# Side-chain choices in a minibinder against an Aureimonas DUF3768 protein

Target, a DUF3768 domain-containing protein from Aureimonas (possibly one domain of it): MAETMIALIDHMRTTRAATGLSPSAALNLAFRRTLAGGQVMVSSGVADLPPRDRLAVLDAVRAFDAFHAGADPYGPQDFGAVEHDGVRYFWKIEAYDRSYALPSPDPANPAMTARVLMIMRDDEY

Starting minibinder, 66 residues: ERVIVIRDGNKFYVIDEDDDRPLDVKLIRRDGRIYIHYYDPETGEYDLVAIYDEEKGRLFVLFLDI

Predicted complex (target, then binder):
Amino acid sequence: MAETMIALIDHMRTTRAATGLSPSAALNLAFRRTLAGGQVMVSSGVADLPPRDRLAVLDAVRAFDAFHAGADPYGPQDFGAVEHDGVRYFWKIEAYDRSYALPSPDPANPAMTARVLMIMRDDEY
Amino acid sequence: ERVIVIRDGNKFYVIDEDDDRPLDVKLIRRDGRIYIHYYDPETGEYDLVAIYDEEKGRLFVLFLDI
Repeated sequence: MAETMIALIDHMRTTRAATGLSPSAALNLAFRRTLAGGQVMVSSGVADLPPRDRLAVLDAVRAFDAFHAGADPYGPQDFGAVEHDGVRYFWKIEAYDRSYALPSPDPANPAMTARVLMIMRDDEY
Repeated sequence: ERVIVIRDGNKFYVIDEDDDRPLDVKLIRRDGRIYIHYYDPETGEYDLVAIYDEEKGRLFVLFLDI
């Protein structure tokens, strides 16, 4: 637990220095790319896919690249779209307090934050 | 441990998939959403397992294949 949080804090500092992202955006980017540091949740449009397709959608989300997608590569890194097999999916990261009762009081601080990556078909948005 | 989330209208059930036992559920309602937690006896804590968006009628569940 503590080692994982220390590693996330060190990654946040390194990413900010290299990318110009805010600390919260850097944590969103790291979470999406590694799937570590938060919970991944899916709607029925993804959950009901065959296992190979579910993993392919998740891999597409991990591989999302704001530069090539025409998104803002220096923005909050908390929303995007990917395609798999002709179907478009949205992904979204939300940052909560540790009990999921409120928005995070400091999304730049992983000790105070619970992140959820939500993936859904575009018609489930 | 794997669990199954079942919605019946405004009620939510969380079932231990290994022995089909219902687990204790805690709901937190905020801003048109319901956050579904279950009591994990191995950790002694309530863990988030699903989010239900009441406005859109959409359930999000843990993706356990990662």

The site centred on target strands carrying Met41, Tyr96 and Met118, with Lys92 and Glu94 nearby. Around them lay the Tyr100 loop, a helix bearing Arg54 and Leu58, and the C-terminus at Glu124 and Tyr125. The binder's sixth strand and the loop after it paired backbone to backbone with target Val42 and Val40.

All structures and effects on binding here came from prediction, with no laboratory measurement. Each design was made from the current lead and compared with it, and mutations were carried forward only where a new lead is named.

## The central strands and the Tyr100 loop

Isoleucine in place of binder Leu48, with tryptophan in place of Val49, was expected to leave affinity about the same. Ile48 covered target Met41 and Tyr100 as leucine had, while position 49 only grazed Met41 with either side chain.

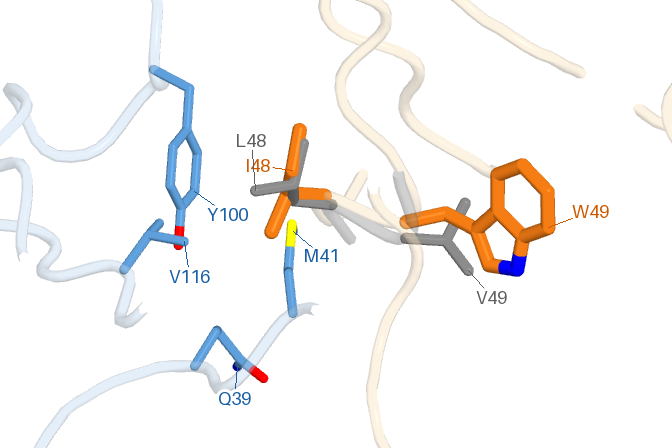
Isoleucine at 48 and tryptophan at 49 near target Met41 and Tyr100, with old side chains gray, new ones orange and target residues blue. These views use one predicted model apiece and draw its polar contacts as dashes; a bond that most other predictions lack is treated as absent in the text.

Leucine in place of binder Arg33 was expected to hurt. Arginine had formed a salt bridge with target Glu94 and a hydrogen bond to Tyr96. Leucine can do neither and found no stable contact, so those polar interactions probably mattered.

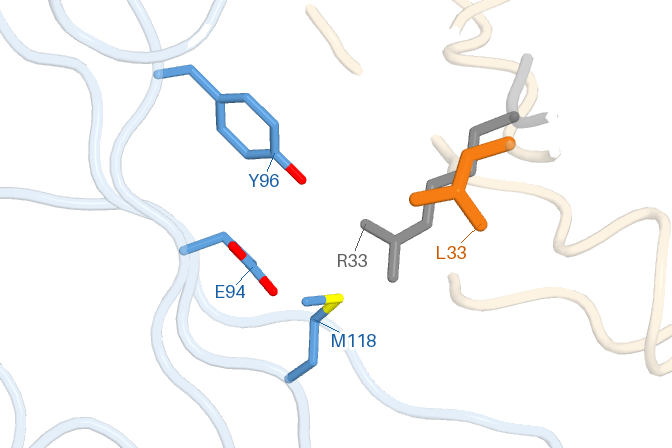
Leucine in place of Arg33, with target Glu94 and Tyr96.

With valine in place of binder Arg30, little change in affinity was expected. Valine still touched target Ala101 but gave up the hydrogen bond to its backbone and the packing on Tyr96 and Leu102. Apparently arginine's extra reach had been worth little.

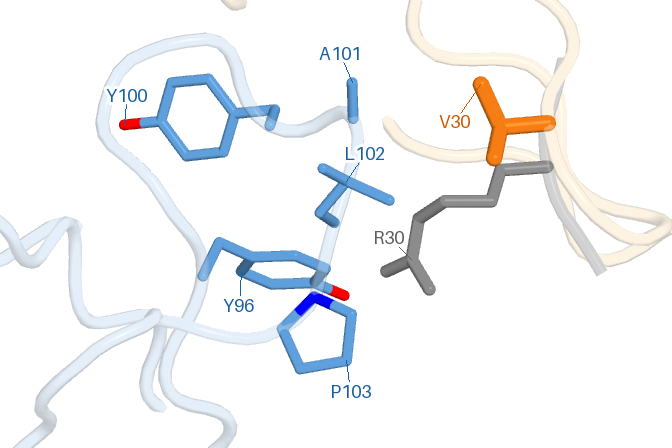
Valine in place of Arg30, with target Tyr96, Ala101 and Leu102.

Tryptophan in place of binder Arg30, with valine in place of Tyr35, was expected to enhance affinity, and this design became the current lead. Trp30 lay against target Tyr96, Leu102 and Pro103 and kept the bond to the Ala101 backbone. Val35 lost tyrosine's hydrogen bond to Tyr96, but binder Ile51 now reached target Tyr96 and Met118. A broad ring plausibly suited this nonpolar patch, with valine making room, though neither mutation was tested alone.

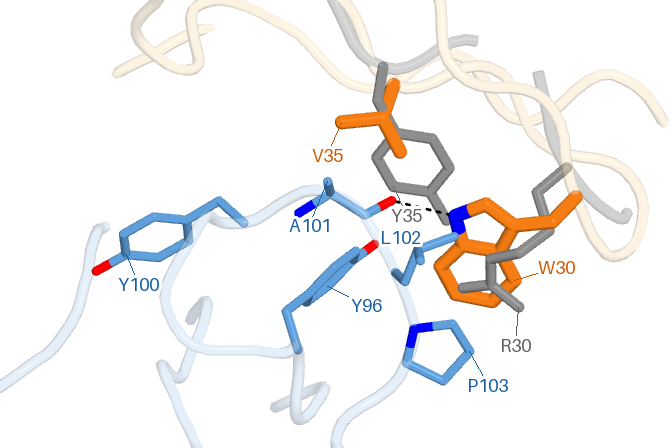
Tryptophan at 30 and valine at 35, with target Tyr96 and the loop from Tyr100 to Pro103.

## The strand edge and the target's C-terminus

Tyrosine in place of binder Ile28, asparagine in place of Arg33 and tyrosine in place of Arg58 were together expected to hurt badly. Tyr28 gained packing on target Ala101, but Asn33 lost the Glu94 salt bridge. Tyr58 bonded to the backbone of target Asp123 instead of Glu124, and lacked arginine's positive charge beside these acidic residues. Either lost arginine could have contributed.

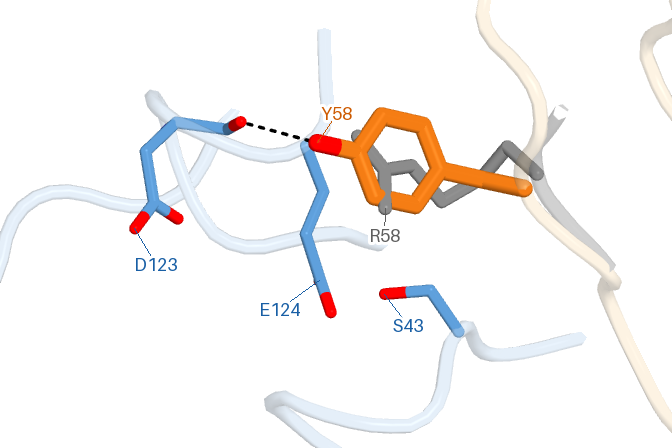
Tyrosine in place of Arg58, with target Ser43, Asp123 and Glu124.

The next design put leucine in place of binder Ile51, methionine in place of Lys56 and valine in place of Phe63. It was expected to reduce affinity sharply. Val63 kept the backbone bond to target Val40 but fell short of Arg54, Leu55 and Leu58 on the helix. Leu51 lost target Met118, while Met56 added Met120. The lost hydrophobic packing seemed the likeliest cause.

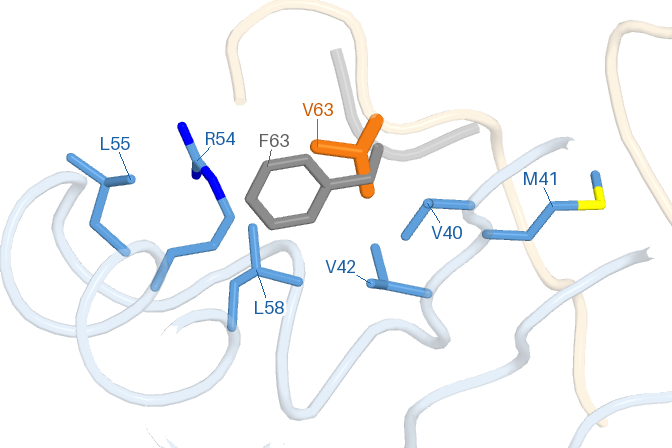
Valine in place of Phe63, with target Val40, Val42, Arg54, Leu55 and Leu58.

Tyrosine in place of binder Asp8, leucine in place of Lys56 and tryptophan in place of Phe63 were expected to help, and all entered the current lead. Trp63 met the same target residues as phenylalanine, perhaps filling the space between strand and helix more fully. Leu56 stayed on target Tyr125, and position 8 remained out of contact. Binder Asp53 also gained a salt bridge to target Lys92. Credit could not be assigned to any one mutation.

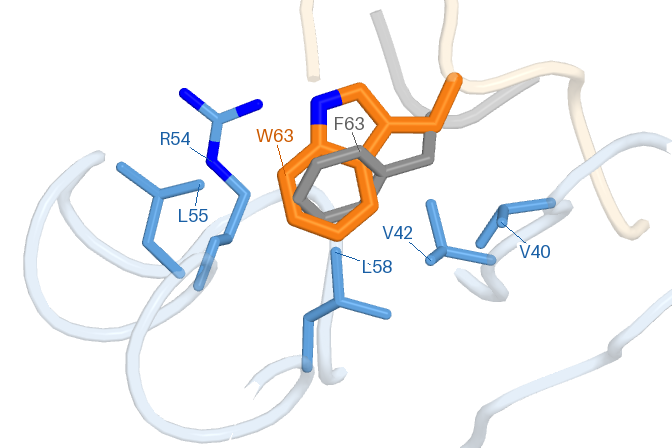
Tryptophan in place of Phe63, with target Val40, Val42, Arg54, Leu55 and Leu58.

A large loss of affinity was expected from valine in place of binder Ala50 and methionine in place of Arg58. The complex could not be placed reliably, leaving no new contacts to read. Methionine could not have reproduced arginine's hydrogen bonds to the target Asp123 and Glu124 backbone, but crowding by Val50 was also possible.

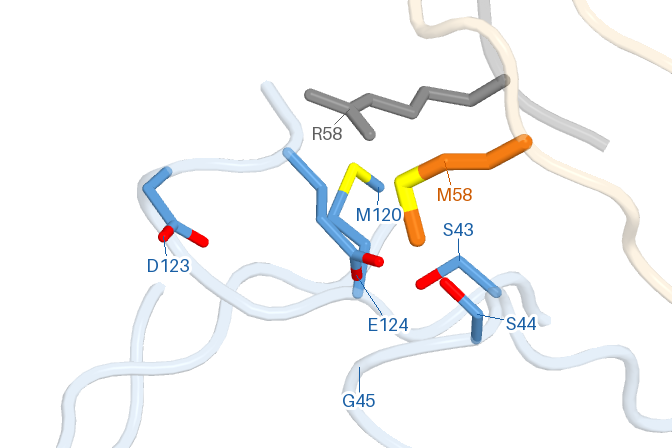
Methionine in place of Arg58, laid onto the earlier design's pose near target Asp123 and Glu124.

## Around target Met41

Tyrosine in place of binder Leu48 was expected to hurt severely. It kept target Met41 and Tyr100 and added Gln39, so the contacts alone did not explain the drop. Since isoleucine had been tolerated, the larger, polar-tipped ring may have fitted poorly in a space suited to aliphatic side chains.

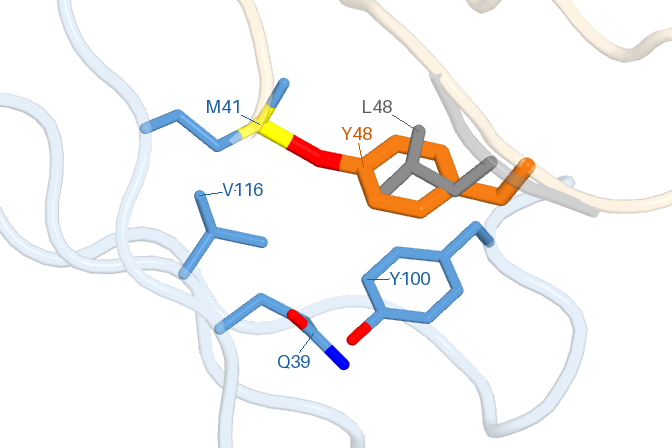
Tyrosine in place of Leu48, with target Gln39, Met41 and Tyr100.

Asparagine in place of binder Asp53, isoleucine in place of Val61 and phenylalanine in place of Leu62 were expected to reduce affinity. Positions 61 and 62 kept their partners, though binder Leu48 slipped off target Met41. Neutral Asn53 escaped a like-charge approach to target Glu94 but surrendered the Lys92 salt bridge, possibly a poor trade.

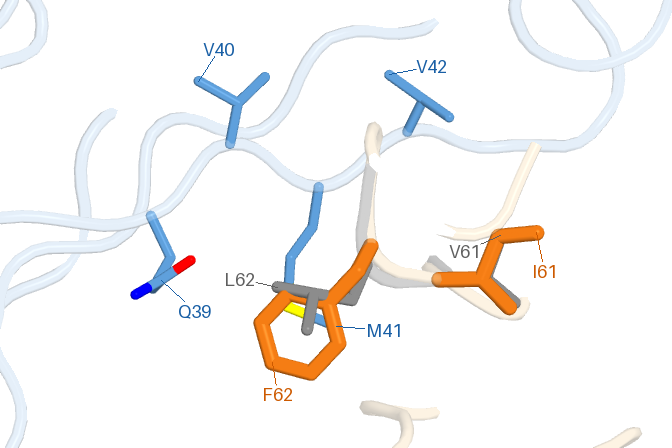
Phenylalanine at 62 and isoleucine at 61, with target Gln39 through Val42.

Tyrosine in place of binder Ile51, again with asparagine in place of Asp53, was expected to weaken binding greatly. The bridge to target Lys92 disappeared, and Tyr51 held Met41 and Met118 but lost Tyr96. The steeper fall than in the previous design suggested that a bulky ring was unsuitable at 51.

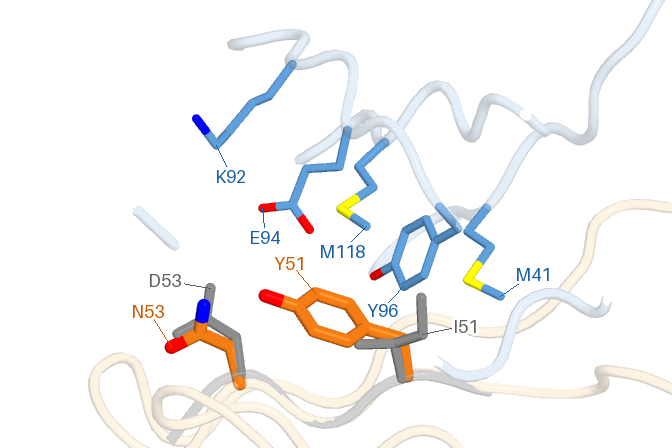
Tyrosine at 51 and asparagine at 53, with target Met41, Lys92, Tyr96 and Met118.

Phenylalanine in place of binder Ile28 and isoleucine in place of Leu59 were expected neither to help nor to hurt. Phe28 rested on target Ala101, and position 59 still only skimmed Val42, Ser43 and Ser44. Both positions appeared peripheral.

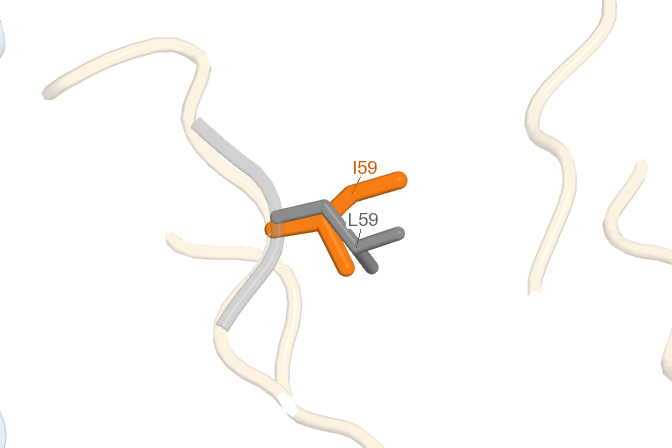
Isoleucine in place of Leu59, with no target residue close enough to be drawn.

Tyrosine in place of binder Arg33, leucine in place of Ile51 and arginine in place of Val61 were expected to reduce affinity substantially. Tyr33 hydrogen-bonded to target Lys92 and Glu94 but could not form a salt bridge. Leu51 and Arg61 retained the earlier contacts, while binder His37 lost its hold on target Tyr100 and Ala101. The missing charge at 33 was one suspect, though these changes did not clearly account for so large a loss.

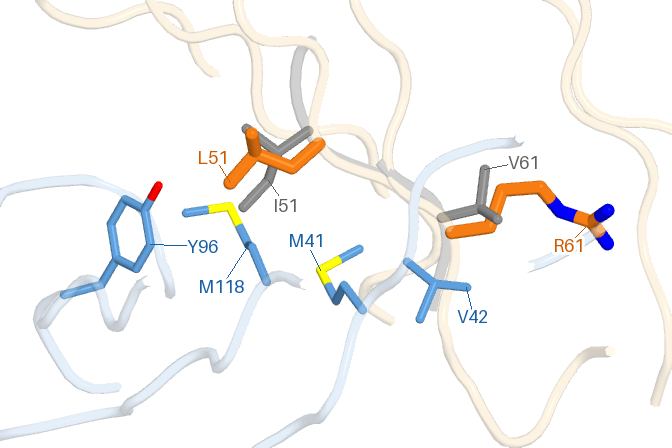
Leucine at 51 and arginine at 61, with target Met41, Val42, Tyr96 and Met118.

Arginine in place of binder Leu62 was expected to enhance affinity and gave a new current lead. Leucine had packed on target Gln39 and Met41, whereas arginine only brushed them. Meanwhile binder Phe60 gained target Met41, and Ile51 gained Val116. A flexible, water-compatible side chain may have let its neighbours settle, but those contacts had also appeared in designs that brought no gain, so the cause stayed uncertain.

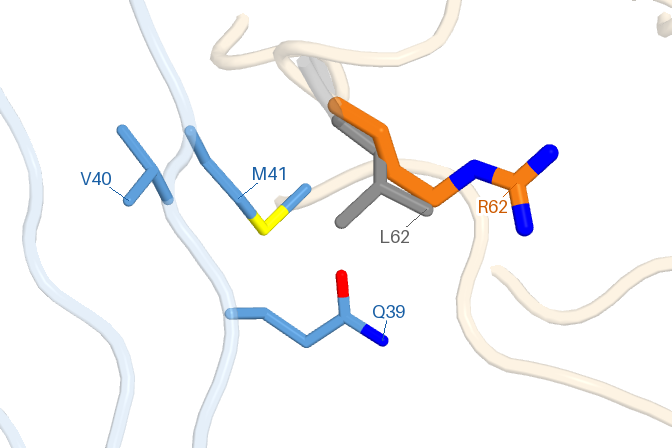
Arginine in place of Leu62, with target Gln39, Val40 and Met41.

## The rim and the hydrophobic centre

Tyrosine in place of binder Arg58, with lysine in place of Ile66, was expected to hurt heavily. No trustworthy bound arrangement emerged. In the current lead, Arg58 bonded to the target Glu124 backbone, and Ile66 lay on Val42, Ala47 and Arg54. Losing the former, or bringing a positive charge beside target Arg54, could each have been damaging.

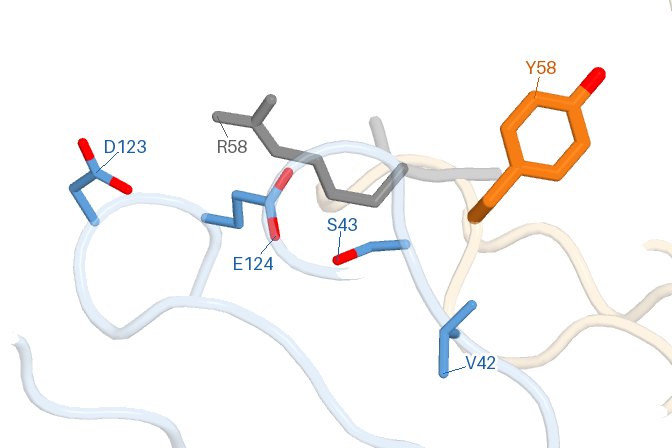
Tyrosine in place of Arg58, laid onto the earlier design's pose near target Asp123 and Glu124.

Affinity was expected to fall steeply with proline in place of binder Ile28, phenylalanine in place of Trp30 and leucine in place of Ile51. Pro28 left target Ala101 and, lacking a backbone NH, may have disturbed its own strand. Phe30 kept tryptophan's packing but lost the hydrogen bond to Ala101. Leu51 retained only target Met118, and the bridge from binder Asp53 to target Lys92 broke. The damage was too widespread to pin on one mutation.

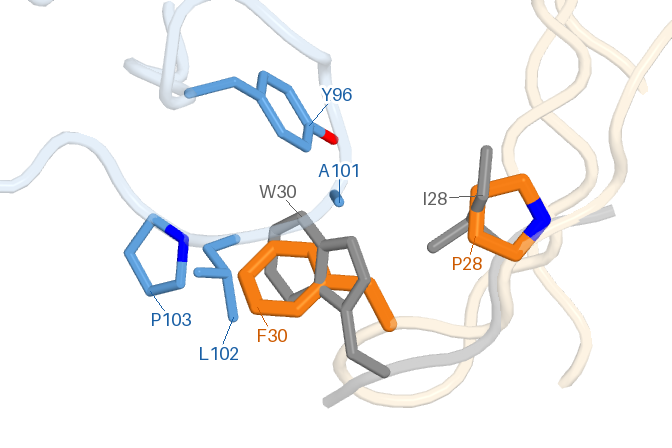
Phenylalanine at 30 and proline at 28, with target Tyr96, Ala101, Leu102 and Pro103.

Glutamate in place of binder Leu48 and aspartate in place of Arg62 were expected to hurt. Asp62 gained a hydrogen bond to target Gln39, but Glu48 came away from Met41 and Tyr100. A carboxylate was probably a poor cover for that nonpolar surface.

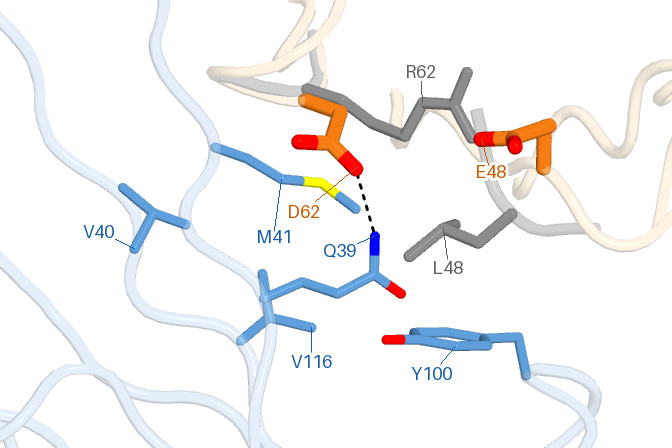
Aspartate at 62 and glutamate at 48, with target Gln39, Met41 and Tyr100.

Isoleucine in place of binder Leu48, on its own, was expected to make no real difference. It preserved the packing on target Met41 and Tyr100, consistent with this spot accepting either branched aliphatic side chain.

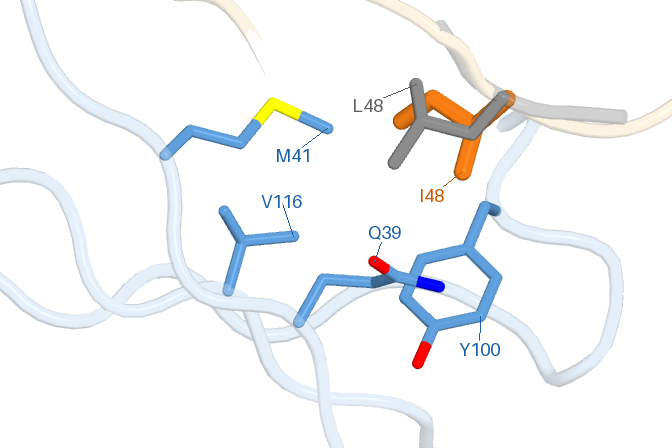
Isoleucine in place of Leu48, with target Met41 and Tyr100.

## What the target wanted

The best design overall was the lead that gained Arg62, and it also carried Tyr8, Trp30, Val35, Leu56 and Trp63. Its interface was modelled with confidence, and it was expected to bind far better than the start.

Final sequence: ERVIVIRYGNKFYVIDEDDDRPLDVKLIRWDGRIVIHYYDPETGEYDLVAIYDEELGRLFVRWLDI

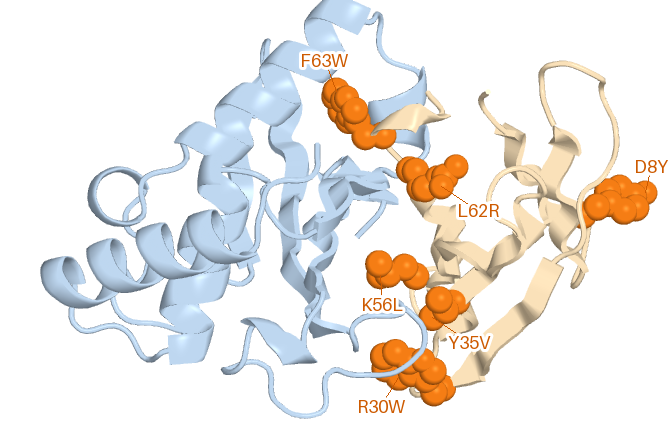
The whole final complex, with the target pale blue, the binder pale orange and side chains that differ from the start as orange spheres.

The predictions favored a hydrophobic centre over target Met41, Tyr96 and Met118, built from binder leucine or isoleucine at 48, Ile51 and Phe60. Beside it, binder Val61 and Trp63 paired with the target's strand edge. Large aromatics were favored on both flanks, with binder Trp30 on the target loop and Trp63 against the helix, although each arrived alongside other mutations.

They also favored charge around the rim: binder Arg33 facing target Glu94, Asp53 facing Lys92, and Arg58 at Glu124. Of these, only Arg33 was tested in isolation. Arginine was preferred to leucine at binder position 62, while positions 49 and 59 tolerated the changes tried.

The clearest things to avoid were tyrosine at binder position 48 and loss of the arginine at 33. On evidence from combined mutations, the predictions also discouraged replacing Ile51, Asp53 or Arg58, shrinking the side chain at 63, and putting an acid at 48.